# Minibinder mutations against a DUF1993 domain protein

A helical tyrosine stands at the centre of this site on a DUF1993 domain-containing protein from Gammaproteobacteria. Around it lie nonpolar side chains from neighbouring helices, a loop carrying aspartates, and the target's N-terminus. Every structure and binding outcome here is computed by a prediction model, and none is measured.

Target sequence: MRYLTQLKVILLKVPSDTLQCSLSEGMFPLEGHAKIATNFALRGYCPLLGVEVISFDQRESGLASLITQIDETLSYLKQAPDIKSLDDNVMLQDRAGFADVSLPQSEFISLYIVPNLLFHMSMFYAIAKSNGVELGKGDFDGLHEYPKGFHFVK

Starting 68-residue minibinder: PSPEAIAEARRLYPLYIFFQLVGLDEDADAVLYEILALLSPDGETPEEIRRRAEREGVSPAAIRRRLQ

The predicted pose of the binder on its target:
Amino acid sequence: MRYLTQLKVILLKVPSDTLQCSLSEGMFPLEGHAKIATNFALRGYCPLLGVEVISFDQRESGLASLITQIDETLSYLKQAPDIKSLDDNVMLQDRAGFADVSLPQSEFISLYIVPNLLFHMSMFYAIAKSNGVELGKGDFDGLHEYPKGFHFVK
Amino acid sequence: PSPEAIAEARRLYPLYIFFQLVGLDEDADAVLYEILALLSPDGETPEEIRRRAEREGVSPAAIRRRLQ
Repeated sequence: MRYLTQLKVILLKVPSDTLQCSLSEGMFPLEGHAKIATNFALRGYCPLLGVEVISFDQRESGLASLITQIDETLSYLKQAPDIKSLDDNVMLQDRAGFADVSLPQSEFISLYIVPNLLFHMSMFYAIAKSNGVELGKGDFDGLHEYPKGFHFVK
Repeated sequence: PSPEAIAEARRLYPLYIFFQLVGLDEDADAVLYEILALLSPDGETPEEIRRRAEREGVSPAAIRRRLQ
């Protein structure tokens, strides 16, 4: 299952005018959620490698630019050095809005990166569905494999 | 499994979930085999678990559900 690939599959069904739709005034549009989710993949992976966080943000908006950003992100992740374990003696930092995040590697992934990925992917799906995008039976399999309500931390 | 093995499995689980979310399926499977080996009552290695999954034609997630 490939959740960023599933994002692309859904995007190919999204009318161009839906890319700018949001659930309510002041919330990110569908395109914004897709970009943020895509960038959280790098915001999780790059710190685990100990390198600067990069992004493949495109200057222009639109379907083609968003697909390019996702494809370049996937290509980078597939070519990057493997990560096989986490070391909780290493603290990772990021900025979440105006707040600084500083967590051991496993908590950085479990409490910060994964929840933000899930949130933005869920918002992307909700906006698409609420705007009449026809979502097939397999469109949720990647999202359904998320452990909703499942936590190692009790 | 020992307390140390349980702690390591807990540490690895977020990595497994993250790799699934971003679509690094082979990396996610490798992490899952490590977790299953740590929790194995029979002391199976990750490679032994991988070979069993391949012989049975099942996904690593299906193997996890069977062990639960």

The binder meets the target mainly through helix 1, where Phe18 lies against target Tyr45, Ile109 and Ile113. Each trial mutates the baseline, meaning the best design so far. Mutated residues always belong to the binder.

## Trial 1

The model suggests that Arg10Gln/Leu15Gly/Asp25Glu loosens binding relative to the baseline. Leu15 rests on target Ile83, Ser85 and Leu86, whereas glycine only grazes Leu86 and Ile109. At the start of helix 2, Glu25 loses the aspartate's hydrogen bond to the target Met1 backbone. Position 10 makes no lasting contact. These losses probably outweigh a new salt bridge from binder Arg11 to target Asp88.

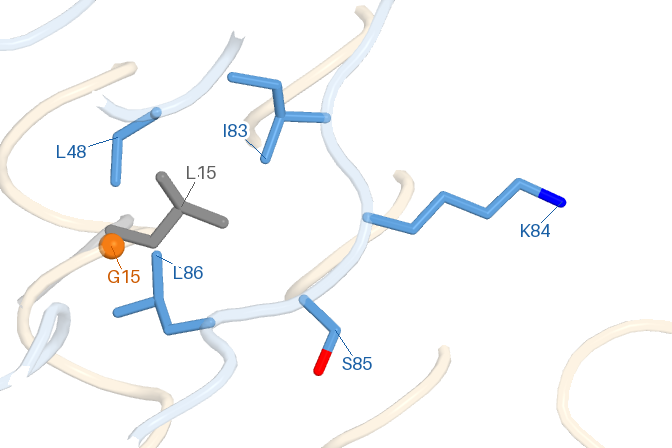
Leu15Gly near target Ile83, Ser85 and Leu86, with the old side chain gray, the new one orange and target residues blue. Each close-up shows one of several predicted models, with close polar atoms joined by dashes; the description keeps to bonds found in a majority of the models.

## Trial 2

Pro14Glu/Leu15Met/Gln20Asn is a probable large impairment. The model cannot place this binder reliably, so its contacts are unknown. Baseline Pro14 lies against target Ile109 and Ser110, where burying a charge could be costly, though the other mutations may contribute.

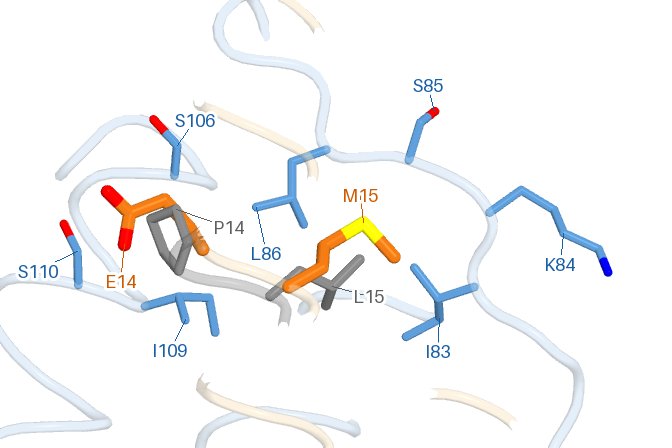
Leu15Met and Pro14Glu beside target Ile83, Leu86, Ile109 and Ser110.

## Trial 3

Arg11Phe/Gln20Tyr/Asp25Trp registers as a steep predicted regression. Phe11 adds target Leu86 and Ser106 to the Asp88 contact, and Tyr20 remains marginal. Trp25 lies on target Met1 and Arg2 but lacks the backbone hydrogen bond. The added aromatic surface may be a poor exchange for polar side chains here.

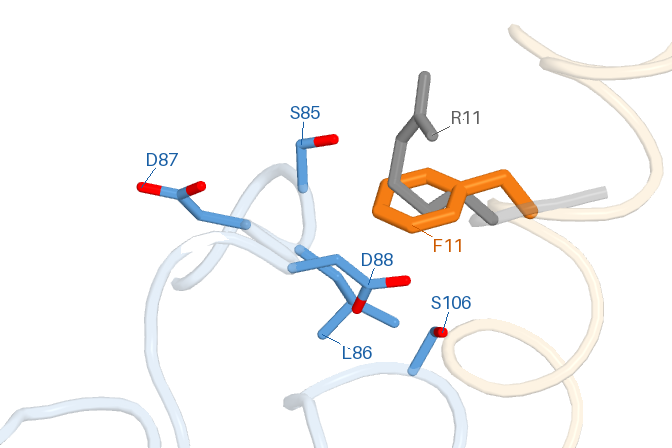
Arg11Phe near target Leu86, Asp88 and Ser106.

## Trial 4

With Tyr13Phe/Leu15Ala/Val22Met in place, the modelled binder falls far short of the baseline and finds no dependable pose. Alanine may leave a gap against the target's Ile83–Leu86 loop, and methionine may crowd Val22's place by target Ala41 and Leu77. Position 13, which contacts target Phe152 in the baseline, loses only a hydroxyl.

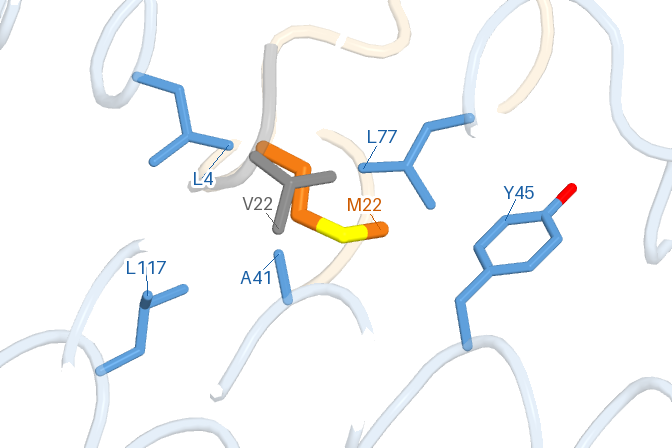
Val22Met among target Ala41, Tyr45 and Leu77.

## Trial 5

The Pro14Val/Phe19Leu/Leu21Met variant is seemingly a stronger binder in the model, and it becomes the baseline. The pose shifts. Val14 keeps target Ile109 and Ser110 and adds Leu86, while Leu19 only brushes Tyr45 and Ile83, which Phe19 contacted more fully.

Met21 retains target Tyr3, Val114, Leu117 and Leu118, loses Tyr146, and forms main-chain hydrogen bonds with the backbone of Met1, Tyr3 and Leu4. Binder Phe18 gains target Leu48 and gives up Leu117. Flexible methionine and a smaller residue 19 may let the helix settle closer to the target's N-terminus, but no mutation is tested alone.

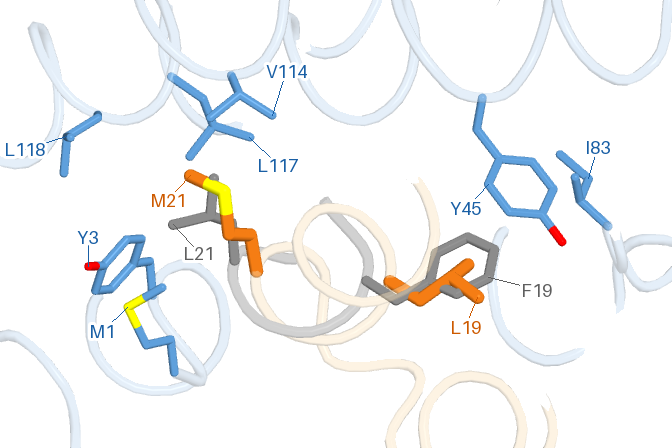
Leu21Met and Phe19Leu with target Tyr3, Tyr45, Ile83, Val114 and Leu118.

## Trial 6

Modelling indicates that Leu15Tyr/Gln20Tyr greatly weakens binding, leaving the pose uncertain. Baseline Leu15 fits along target Ile83 through Leu86, and a rigid ring with a hydroxyl may not suit that space. Gln20 only skims the target's N-terminus, but its replacement cannot be ruled out as a cause.

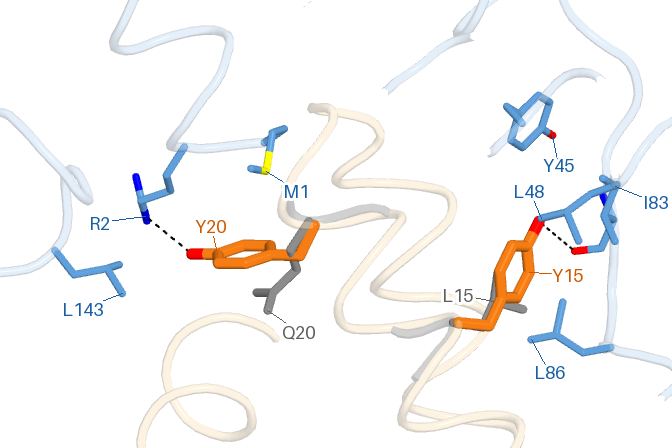
Leu15Tyr and Gln20Tyr near target Met1, Arg2, Tyr45, Ile83 and Leu86.

## Trial 7

For Leu12Asn/Leu15Phe/Met21Ala, the prediction is a severe impairment. Ala21 keeps packing and backbone bonding with target Tyr3 but loses Val114, Leu117 and Leu118, plausibly leaving that greasy patch unfilled. As the pose shifts, Phe15 reaches target Tyr45 and Leu48 and leaves Lys84 and Ser85, while binder Phe18 loses Leu48. Asn12 still contacts target Ser85.

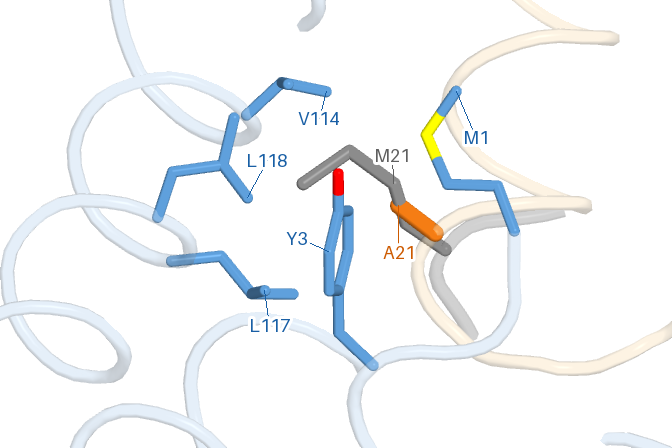
Met21Ala facing target Tyr3, Val114, Leu117 and Leu118.

## Trial 8

Leu12Phe/Val22Ile/Leu24Phe is a computed step back from the baseline. Phe12 stays on target Ser85, and Ile22 keeps Ala41 but trades Leu77 for Tyr45. In the loop after helix 1, Phe24 adds target Lys78 to Tyr45 and Leu77. The pose moves, perhaps to accommodate the bulk, but the contacts do not clearly explain the decline.

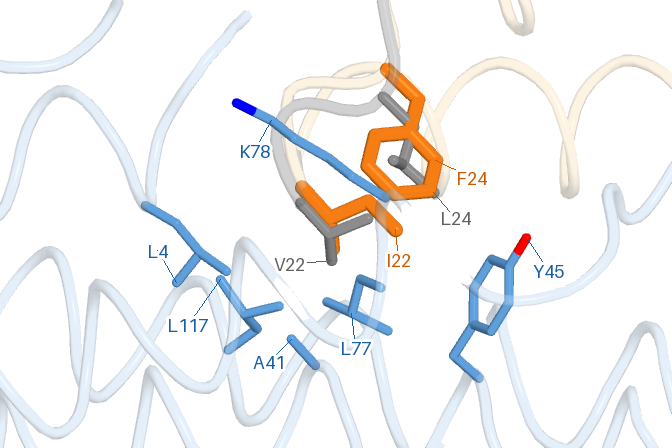
Val22Ile and Leu24Phe beside target Ala41, Tyr45, Leu77 and Lys78.

## Trial 9

Carrying Arg11Ser/Leu15Asn/Met21Trp, the binder is expected to underperform the baseline badly, and no convincing complex emerges. Arg11 is peripheral, so the likelier causes are a polar amide facing target Ile83 and Leu86, or an indole too large for Met21's niche.

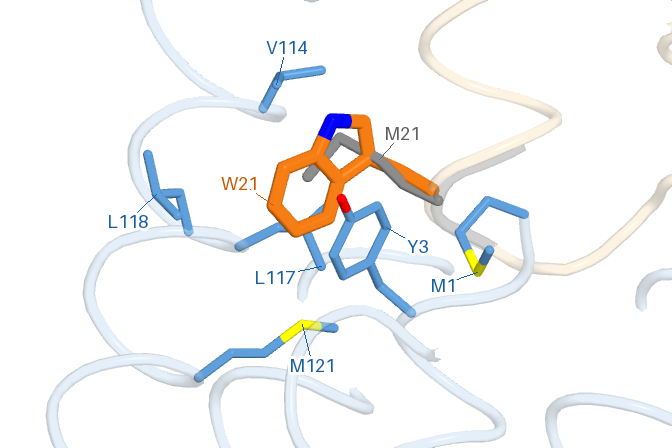
Met21Trp near target Tyr3, Val114, Leu117 and Leu118.

## Trial 10

Tyr13Arg/Arg64Ala gives what looks like a stronger binder in the model, and both mutations are carried forward. Neither position 13 in helix 1 nor position 64 in helix 4 holds a lasting target contact, immediately before or after. The pose shifts, so the effect may be indirect, but the contacts do not account for it.

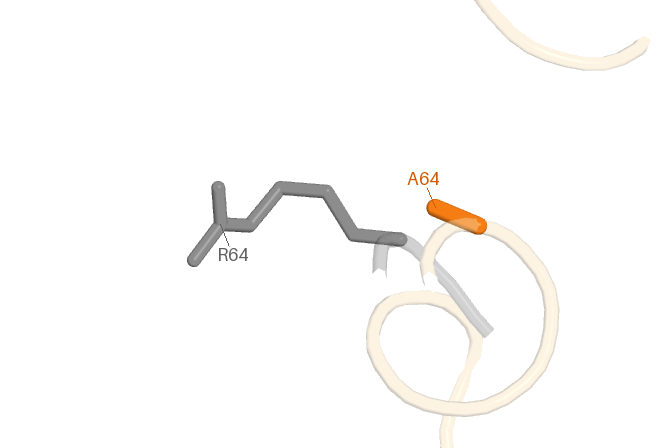
Arg64Ala, with no target residue close enough to draw.

## Trial 11

The modelled complex suggests that Ile6Arg/Gln20Arg leaves binding about the same, so neither mutation is kept. Position 6 stays off the interface. Arg20 lies against target Met1, where glutamine only grazed Arg2, and this edge contact apparently adds little.

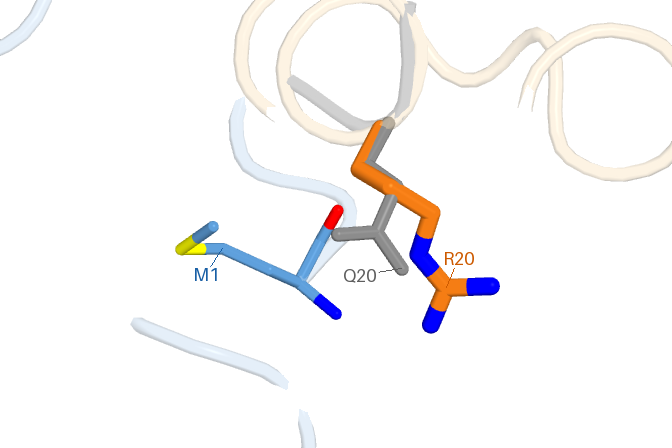
Gln20Arg beside target Met1.

## Trial 12

Asp27Val/Val58Glu is a probable wash, and the baseline stands. In helix 2, Val27 replaces a negative charge near target Asp82 with a packing contact, and binder Val31 picks up target Lys84. Loop position 58 makes no lasting contact. The repulsion may be mild, perhaps because water screens it.

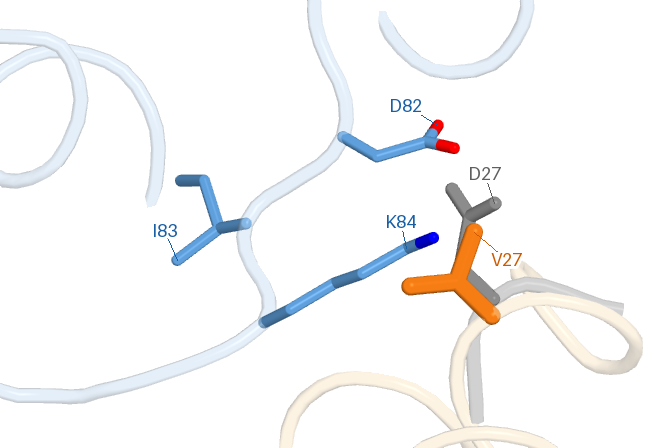
Asp27Val near target Asp82, Ile83 and Lys84.

## Trial 13

Arg11Ala/Leu19Lys comes out as a predicted regression. Lys19 forms a salt bridge with target Asp82 and both packs against Ile83 and hydrogen-bonds to its backbone, where leucine merely brushed Tyr45 and Ile83. Ala11 loses a faint contact with target Asp88. The new bonds may not repay the cost of stripping water from lysine, though Ala11 could also be responsible.

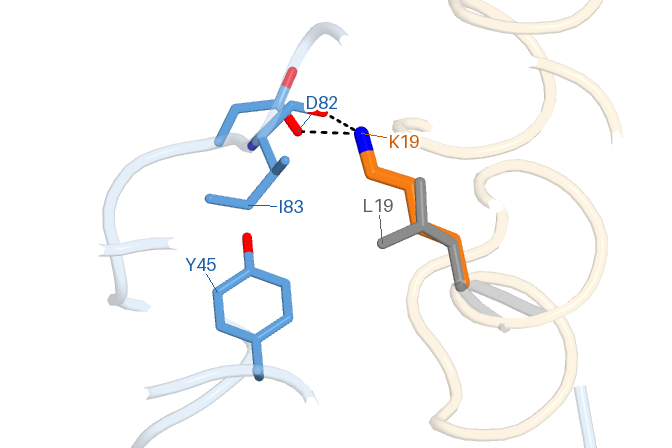
Leu19Lys with target Tyr45, Asp82 and Ile83.

## Trial 14

With Arg11Phe/Leu12Gln/Leu24Phe, the binder appears to trail the baseline by a wide margin, and the model settles on no reliable pose. Baseline Leu12 covers target Ser85, and Leu24 lies on Tyr45, Leu77 and Lys78. Both phenylalanines also feature in earlier losing combinations, which casts suspicion on them without isolating either.

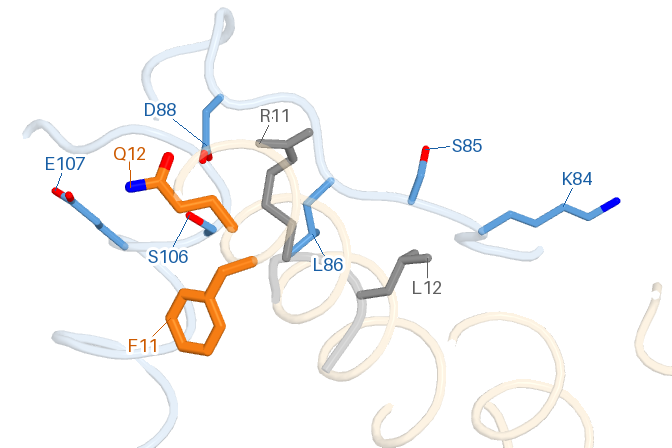
Arg11Phe and Leu12Gln, overlaid on the baseline pose, near target Ser85, Leu86 and Asp88.

## Trial 15

The Met21Leu/Gly23Met/Leu67Tyr variant is modelled as a much weaker binder, with no trustworthy placement. The starting design docks with Leu21, and position 67 has no lasting baseline contact, so suspicion falls on Gly23. This loop residue just touches target Met1 and may need a backbone shape that only glycine adopts easily.

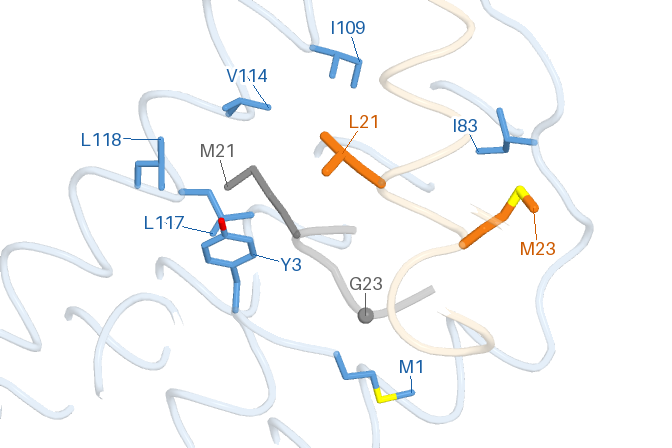
Met21Leu and Gly23Met, overlaid on the baseline pose, near target Met1, Tyr3 and Val114.

## Trial 16

The prediction is that Leu12Val/Leu24Gln/Asp25Glu loosens binding sharply. Val12 no longer reaches target Ser85. Gln24 stays on target Leu77 and bonds to its backbone, but abandons Tyr45 and Lys78. Glu25 moves to target Arg2 and, as in trial 1, loses the Met1 hydrogen bond. The loop region seems to prefer leucine's nonpolar surface and aspartate's shorter reach.

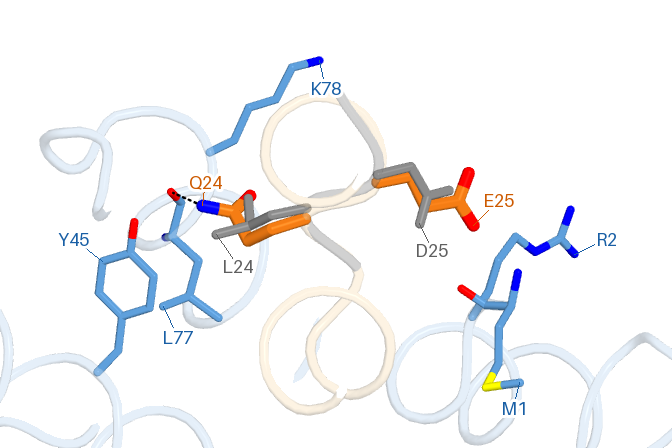
Leu24Gln and Asp25Glu with target Met1, Arg2, Tyr45 and Leu77.

## Trial 17

Gly23Tyr/Leu24Tyr is a likely major impairment, and its computed pose is unreliable. Adjacent rings may distort the turn and crowd target Tyr45 and Leu77, consistent with the other losses involving these loop positions.

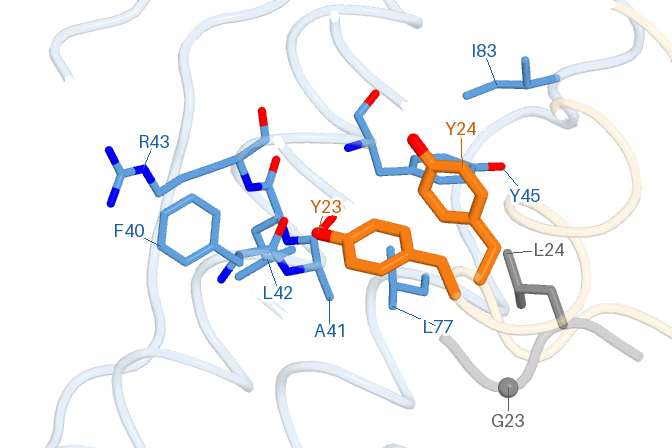
Gly23Tyr and Leu24Tyr, overlaid on the baseline pose, near target Ala41, Tyr45 and Leu77.

## The best design

The best design comes from trial 10 and carries Tyr13Arg/Pro14Val/Phe19Leu/Leu21Met/Arg64Ala. It is predicted to bind far better than the start, with a confidently modelled interface.

Its sequence: PSPEAIAEARRLRVLYIFLQMVGLDEDADAVLYEILALLSPDGETPEEIRRRAEREGVSPAAIARRLQ

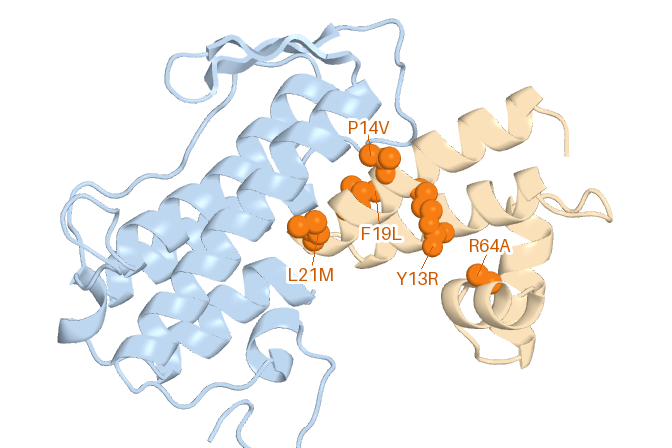
The whole complex, with the target pale blue, the binder pale orange and side chains that differ from the start as orange spheres.

## What the target wants

The predictions favor a closely fitted nonpolar face on helix 1. Binder Phe18, which is never varied, sits centrally against target Gly44, Tyr45, Leu48, Ile109, Ile113 and Val114. Around it, the preferred arrangement has a small hydrophobe at 14 facing target Leu86 and Ile109, leucines at 12 and 15 on the Ile83–Leu86 loop, and valine at 22 against Ala41 and Leu77. Methionine at 21 covers target Tyr3, Val114, Leu117 and Leu118 while its backbone bonds to Leu4.

Beyond the helix, the models favor binder Gly23, Leu24 against target Tyr45, Leu77 and Lys78, and Asp25 bonded to the target Met1 backbone.

They argue against replacing Leu15, putting alanine or tryptophan at 21, or adding bulk at 22 through 25. Variants that add a salt bridge or remove a like-charge pair at the rim bring no predicted gain. Because every trial combines mutations, these preferences are inferences from patterns across variants.